# A minibinder at the strand edge of an acyl-CoA thioesterase

The target was an acyl-CoA thioesterase from Planctomycetota, and the binder a 71-residue miniprotein. All structures and binding effects described here were computed, and none was measured.

Target sequence: MAHTHSLEIRVRYHETDQMGRFYNARVLEWFEAGRTELLRDRGMSYAQIEQRGILLPMTESHVLFQNPARYDDALRLNTAVTFAGKARLRFDVTIEHLDAIPVARGHTIHAIVDPAGKPVRPPTWVRQLIEPAGDGN

Starting binder: MRREVTLERDGVRVTATFTSDPGDEPEIVIDKLDRRLYPRFNTRFVLHGPPPSFPGTEAELRALAERVAAR

Structure prediction before any mutation:
């Protein structure tokens, strides 16, 4: 059972188009914020992961837009991480209004590589960062 | 309808393609090649859904591609 990290964000004025809707590239930035904060909450920033010799380049991002969000809306961003095979990670993301109306959903796929870009089997500390600690629910 | 833009600058190439045909859901596919990182890990973005915020002009599609390239 995967743990979901939850992040509350508010749509800022400069994040919307001239009709007050969010700019669709902003969802990509929100996905990034979600996965960054999920990893930090589990104990390591992206910078700390990189300092230990693991890079997580994104190879795919898939976004389904569902309903609009507008200036000053409060949204809940939910992110979960799992392994996608032996050397990749998958982050699943949902974005919804606080009343649960869906705004967007999607996922990202990341390779687990060394600094030369070569895929590597995740070391134990990476596996511990990604996998639940047992009875967490 | 189909619009496409390609940007290439500072070792990054981005091609963004918007399609919106009658009866089909609009879609943007963006392919980013960043030679400053590691070229074999091209990034593909697929965005689709009802069209509340999709670019309606070439200029808007270019602005989206520029935001992706700057990241």
């Amino acid at each position: 059972m995967a743990h979901t990290h939850s992040l509350e964000i508010r749509v800022r004025y400069h994040e919307t188009d001239q009709m007050g809707r969010f700019y669709n590239a902003r969802v990509l930035e929100w996905f990034e914020a979600g996965r960054t904060e999920l990893l930090r909450d589990r104990g390591m920033s992206y910078a700390q992961i990189e300092q230990r010799g693991i890079l997580l380049p994104m190879t795919e991002s898939h976004v389904l837009f569902q309903n609009p969000a507008r200036y000053d809306d409060a949204l809940r961003l939910n992110t979960a991480v799992t392994f996608a095979g032996k050397a990749r990670l998958r982050f699943d993301v949902t974005i919804e209004h606080l009343d649960a109306i869906p705004v967007a959903r999607g996922h990202t796929i990341h390779a687990i590589v060394d600094p030369a870009g070569k895929p590597v089997r995740p070391p134990t500390w990476v596996r511990q960062l990604i996998e639940p600690a047992g009875d967490g629910n | 309808m189909r619009r496409e833009v390609t940007l290439e600058r500072d070792g990054v190439r981005v091609t963004a393609t918007f399609t919106s045909d009658p009866g089909d859901e609009p879609e943007i596919v963006i392919d980013k090649l960043d030679r400053r990182l590691y070229p074999r890990f091209n990034t593909r973005f697929v965005l689709h859904g009802p069209p509340p915020s999709f670019p309606g002009t070439e200029a808007e599609l270019r602005a989206l591609a520029e935001r992706v390239a700057a990241r």

The binder's fourth strand initially lay alongside a target strand, with Arg44, Val46 and His48 forming backbone hydrogen bonds to target Thr59, Ser61, Val63 and Phe65. Binder Phe45 rested against target Leu28, Met58 and Ser61. Loops contributed at both ends of the strand, while the binder's helix and tail faced the target helix around Ala25.

Each variant was built on the current lead, the best design up to that point, and compared with it. Residues belong to the binder unless assigned to the target.

## Variant 1

Glutamate in place of Arg44, leucine in place of Phe45 and aspartate in place of Glu60 gave a large predicted loss. No reliable pose emerged, so the new contacts were unknown. Removing the ring beside target Leu28 and Met58 may have weakened the strand's support, although its neighbor's charge was also reversed.

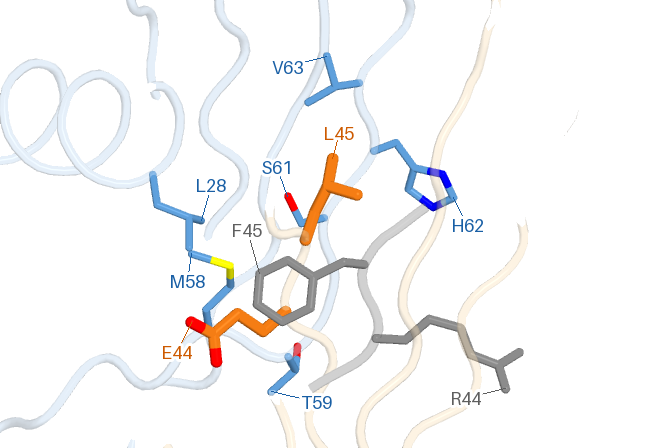
Leu45 and Glu44 near target Leu28, Met58 and Thr59, with old side chains gray, new ones orange and target residues blue. Here and below, any dashes link polar atoms that lie close in one sampled model; the text counts only contacts that most of the models share.

## Variant 2

With histidine in place of Phe45 and phenylalanine in place of His48, predicted affinity fell. His45 kept the old contacts and added a hydrogen bond to target Ser61, while Phe48 reproduced its predecessor's interactions. A polar imidazole may have suited the greasy target Leu28 and Met58 poorly.

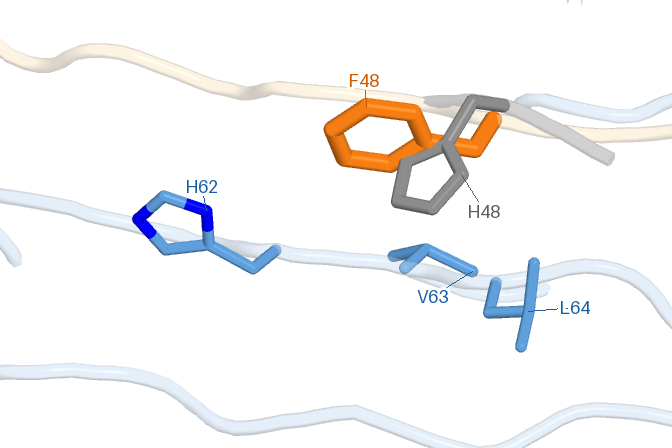
Phenylalanine in place of His48, beside target His62, Val63 and Leu64.

## Variant 3

Glutamine in place of Glu25 and lysine in place of Val46 left predicted binding essentially unchanged. Residue 25 still only grazed target Leu64, and His48 stopped packing there. Lys46 preserved the strand pairing and the contact with target His62, consistent with a position that worked mainly through its backbone.

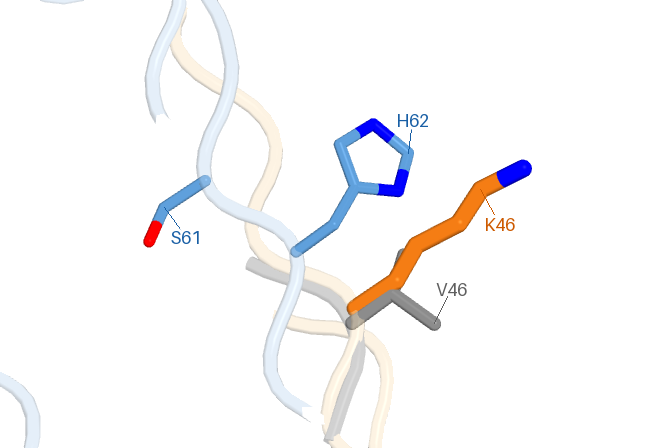
Lysine in place of Val46, near target Ser61 and His62.

## Variant 4

Threonine in place of Ser53 and leucine in place of Arg71 were predicted to improve binding. Residue 53 exchanged a backbone hydrogen bond to target Asn24 for packing on target Phe65, and Phe54 now touched that asparagine.

Leu71 gave up a salt bridge with target Glu32, but escaped the like charge of target Arg35 and settled against target Leu28. Added nonpolar contact at either position could explain the gain. This became the current lead.

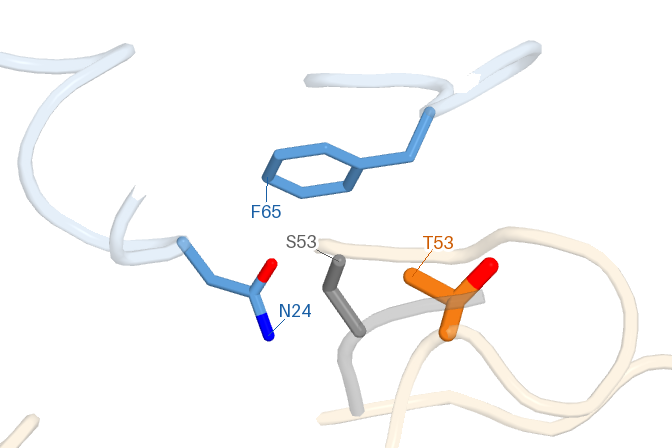
Threonine in place of Ser53 near target Asn24 and Phe65, with the old binder laid onto the new pose.

## Variant 5

A predicted gain followed from tyrosine in place of Phe45, isoleucine in place of Leu64 and phenylalanine in place of Arg67. Tyr45 kept the same partners, Ile64 withdrew from target Asn24 and Ala25, and Pro39 gained contact with target Leu55.

Arg67 had formed a salt bridge with target Glu29 while lying close to target Arg26. Phe67 packed against both and against target Ala25, plausibly covering their nonpolar portions without repulsion. All three substitutions were carried forward.

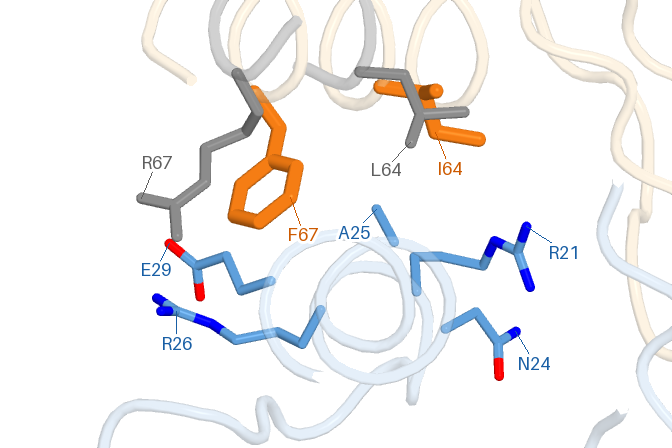
Phe67 and Ile64 in place of arginine and leucine, near target Asn24, Ala25, Arg26 and Glu29.

## Variant 6

Serine in place of Thr43, phenylalanine in place of Tyr45, asparagine in place of Gly49 and arginine in place of Phe67 sharply reduced predicted binding. Ser43 still hydrogen-bonded to the backbone of target Met58 but, lacking threonine's methyl group, no longer packed on that residue or target Thr59. Phe45 kept its partners, and Arg67 restored both the salt bridge and the repulsion. A new hydrogen bond from Asn49 to the backbone of target Phe65 evidently did not compensate.

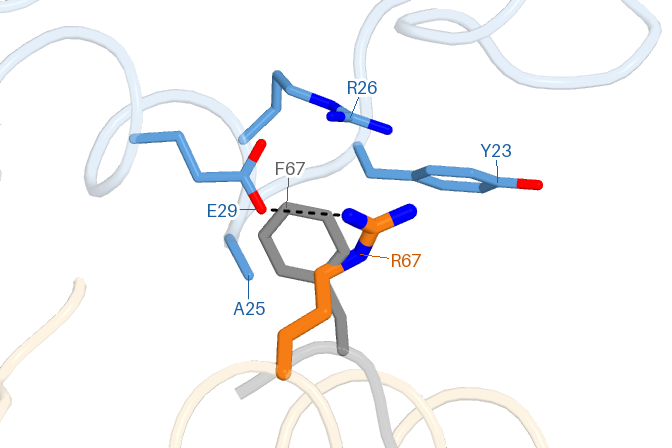
Arginine in place of Phe67, facing target Ala25, Arg26 and Glu29.

## Variant 7

Predicted affinity fell with phenylalanine in place of Tyr45 and arginine in place of Leu71. The ring's contacts were unaltered, while Arg71 traded packing on target Leu28 and Glu29 for the salt bridge to target Glu32. Pro39 and Phe41 also lost contacts. The ion pair may have been worth less than the packing, though the missing hydroxyl could also have mattered.

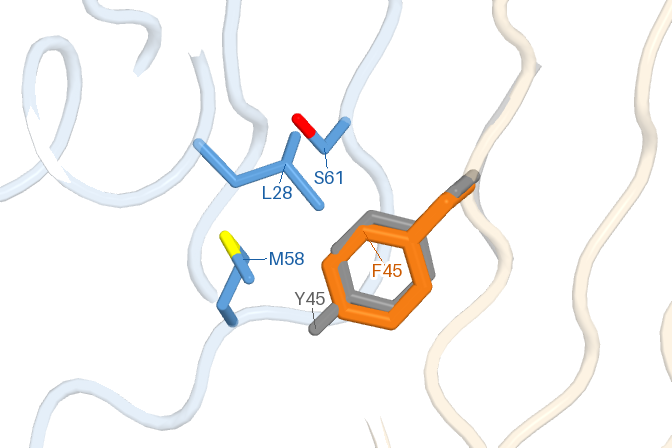
Phenylalanine in place of Tyr45, against target Leu28, Met58 and Ser61.

## Variant 8

Glutamine in place of Tyr38, alanine in place of both Phe41 and Gly49, and phenylalanine in place of Leu71 made little difference to predicted binding. Gln38 stayed marginal, Ala41 lost contact with target Pro57 and Val113, and Ala49 touched target Phe65 as Thr53 left it. Phe71 retained leucine's partners and added target Glu32. Gains may have offset losses, or the ring at 41 may have contributed little.

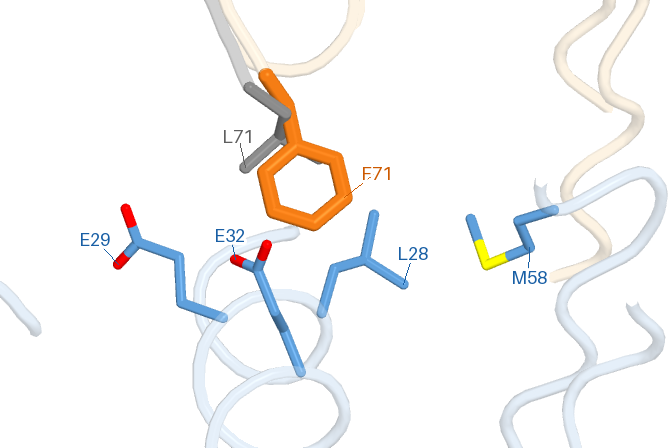
Phenylalanine in place of Leu71, near target Leu28, Glu29 and Glu32.

## Variant 9

Predicted binding held about level with tryptophan in place of His48 and lysine in place of Ile64. The larger ring reached target His62 as well as target Leu64, with strand pairing intact, and Lys64 added a hydrogen bond to target Asn24. These extra contacts did not displace the current lead.

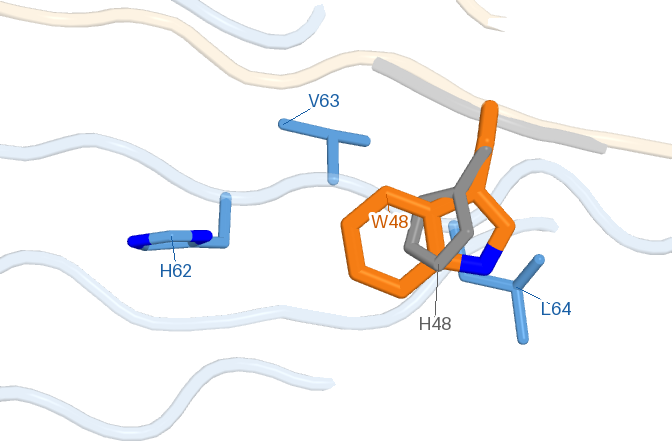
Tryptophan in place of His48, beside target His62, Val63 and Leu64.

## Variant 10

Asparagine in place of Thr43 and glutamate in place of Leu71 were expected to reduce affinity greatly. Asn43 lost both threonine's hydrogen bond and its close fit against target Met58 and Thr59. Glu71 made no lasting contact, perhaps because a carboxylate was unwelcome near target Glu29 and Glu32. Either change could have dominated.

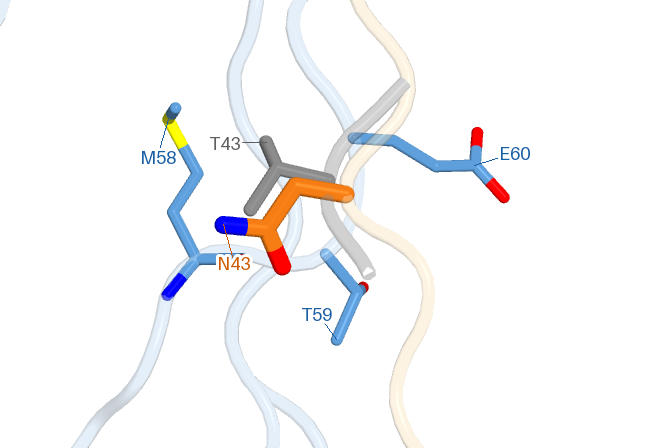
Asparagine in place of Thr43, near target Met58, Thr59 and Glu60.

## Variant 11

Isoleucine in place of Pro39 and leucine in place of Phe41 produced a large predicted loss. The original pair had touched target Leu55, Pro57, Val113, Ala116 and Gly117, but the variant could not be placed with confidence. Proline restricts the backbone, so its removal may have loosened this binder loop.

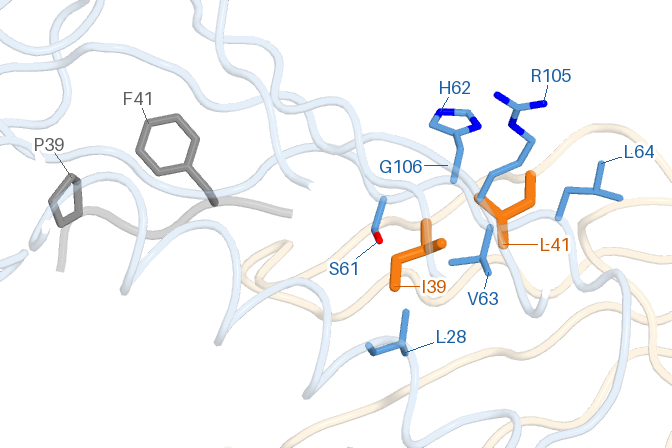
Ile39 and Leu41 in the variant laid onto the earlier design's pose, with target Leu28 and Ser61 to Leu64 among the residues drawn.

## Variant 12

Glutamate in place of both Arg44 and Phe54 was predicted to impair binding. Glu44 kept its backbone bonds to target Thr59 and Ser61. Glu54, however, abandoned target Phe65, and Thr53 lost its hydrogen bond to target Asn24. Lost aromatic packing was a likely cause, although the charge reversal at 44 remained a suspect.

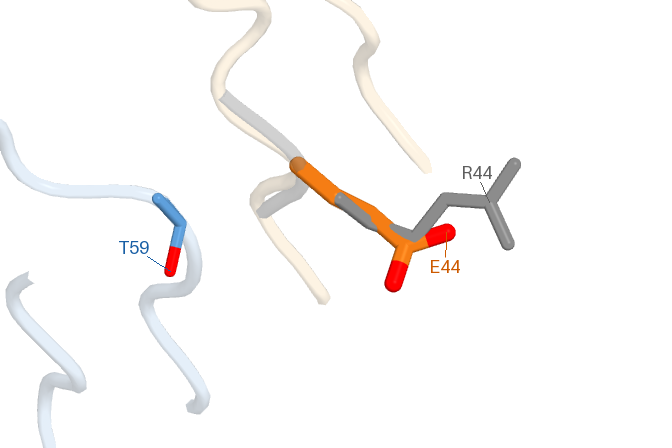
Glutamate in place of Arg44, beside target Thr59.

## Variant 13

With tyrosine in place of Phe41 and valine in place of Leu47, predicted affinity fell steeply. Tyr41 gained a hydrogen bond to the backbone of target Gly117 but left target Val113. The shorter Val47 no longer reached target Val63, and Thr53 lost contact with target Phe65. Thinner packing along the strand may have outweighed the new bond.

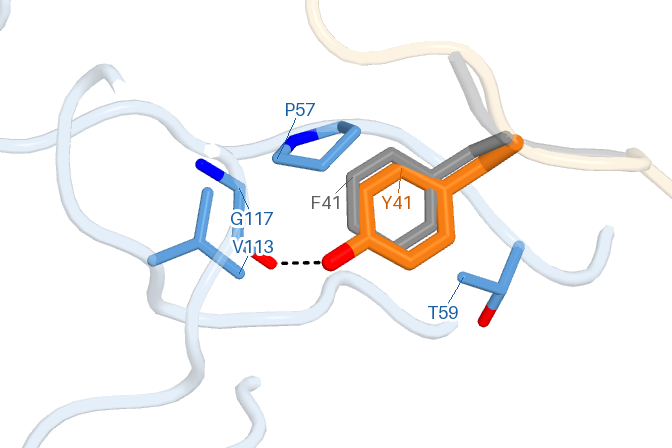
Tyrosine in place of Phe41, near target Pro57, Val113 and Gly117.

## Variant 14

Phenylalanine in place of Tyr45 and tryptophan in place of Phe67 brought a large predicted loss. Phe45 again kept its partners. Trp67 shifted from target Arg26 to target Leu28, which Leu71 ceased to touch, and Pro39 and Phe41 also shed contacts. The bulky indole may have crowded out Leu71, but its effect was not separated from the loss of the hydroxyl.

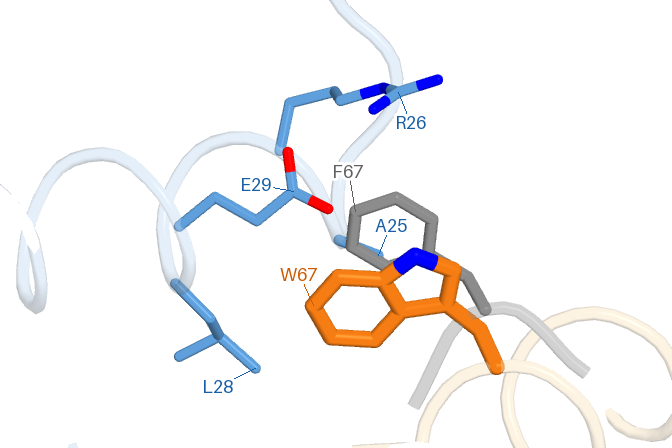
Tryptophan in place of Phe67, against target Ala25, Leu28 and Glu29.

## Variant 15

Predicted affinity rose with phenylalanine in place of Tyr38, isoleucine in place of Phe41, arginine in place of His48 and aspartate in place of Glu60. Previously marginal, residue 38 now packed on target Ala116, perhaps helped by being less polar. Ile41 retained only target Pro57, Arg48 kept its backbone bonds without packing on target Leu64, and Asp60 made no steady contact. The contacts did not clearly explain the gain. This variant became the current lead.

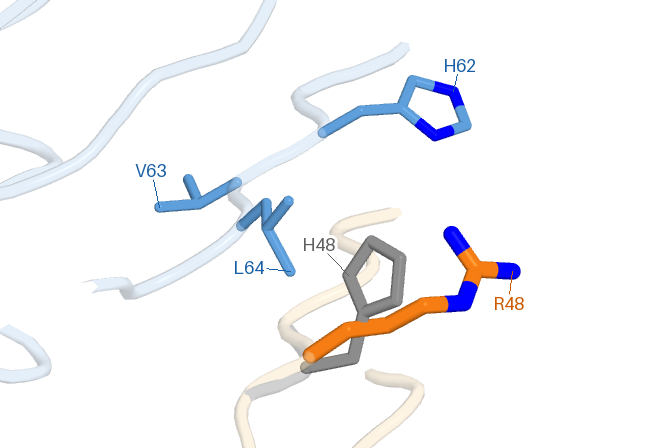
Arginine in place of His48, beside target His62, Val63 and Leu64.

## Variant 16

Threonine in place of Arg40, proline in place of Asn42 and glutamate in place of Asp60 left predicted binding about the same. None of these positions engaged the target firmly, before or after. Phe38 moved from target Ala116 to target Leu55, Pro57 and Gly117, suggesting that its loop had more than one workable arrangement.

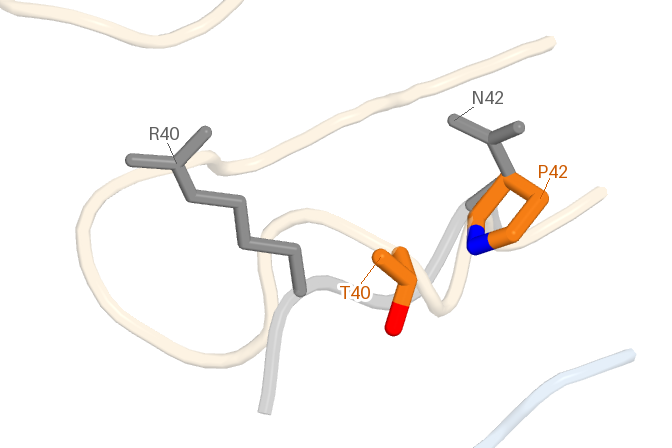
Proline in place of Asn42 and threonine in place of Arg40, with no target residue close enough to draw.

## Variant 17

Arginine in place of Asp24 and aspartate in place of Glu25 had no appreciable effect on predicted affinity. Residue 24 remained clear of the target and residue 25 merely brushed target Leu64, so even a charge reversal had little to act upon.

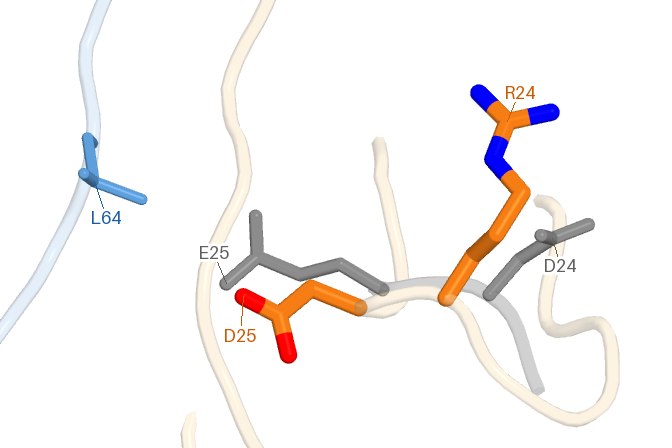
Arg24 and Asp25 in place of aspartate and glutamate, with target Leu64 drawn.

## What the target favored

The best design was variant 15, which also carried the substitutions of variants 4 and 5. Its interface was modelled with confidence, and its predicted binding was greatly improved over the start.

Final binder: MRREVTLERDGVRVTATFTSDPGDEPEIVIDKLDRRLFPRINTRYVLRGPPPTFPGTEADLRAIAEFVAAL

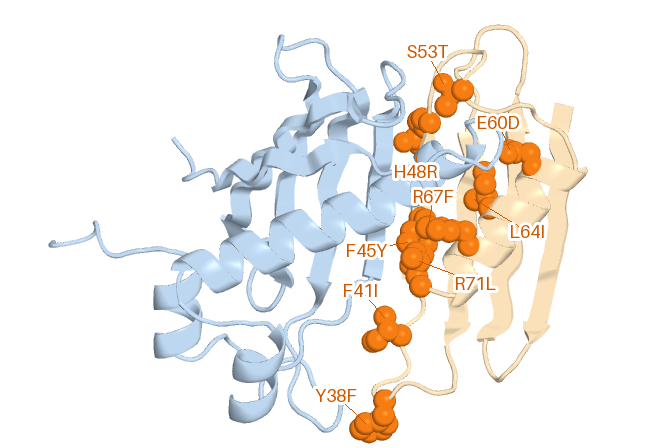
The final complex, with the target pale blue, the binder pale orange and side chains that differ from the start shown as orange spheres.

The predictions favored a paired strand supported by nonpolar packing, although substitutions always came in groups and single preferences remain inferences. Binder positions 44, 46 and 48 supplied the backbone bonds, and the last two tolerated varied side chains. Around them, the preferred residues were threonine at 43 for both bonding and packing on target Met58, tyrosine at 45 against target Leu28 and Met58, and leucine at 47 to reach target Val63.

In the loops, the models favored Pro39 flanked by nonpolar Phe38 and Ile41, with Thr53 and Phe54 against target Phe65. The target helix was best met by phenylalanine at 67 and leucine or phenylalanine at 71.

The predictions argued against charge at 54, 67 or 71, tryptophan at 67, removing Pro39, and shortening the side chains at 43, 45 or 47. Variants that gained a hydrogen bond or salt bridge while losing nonpolar packing generally fared worse.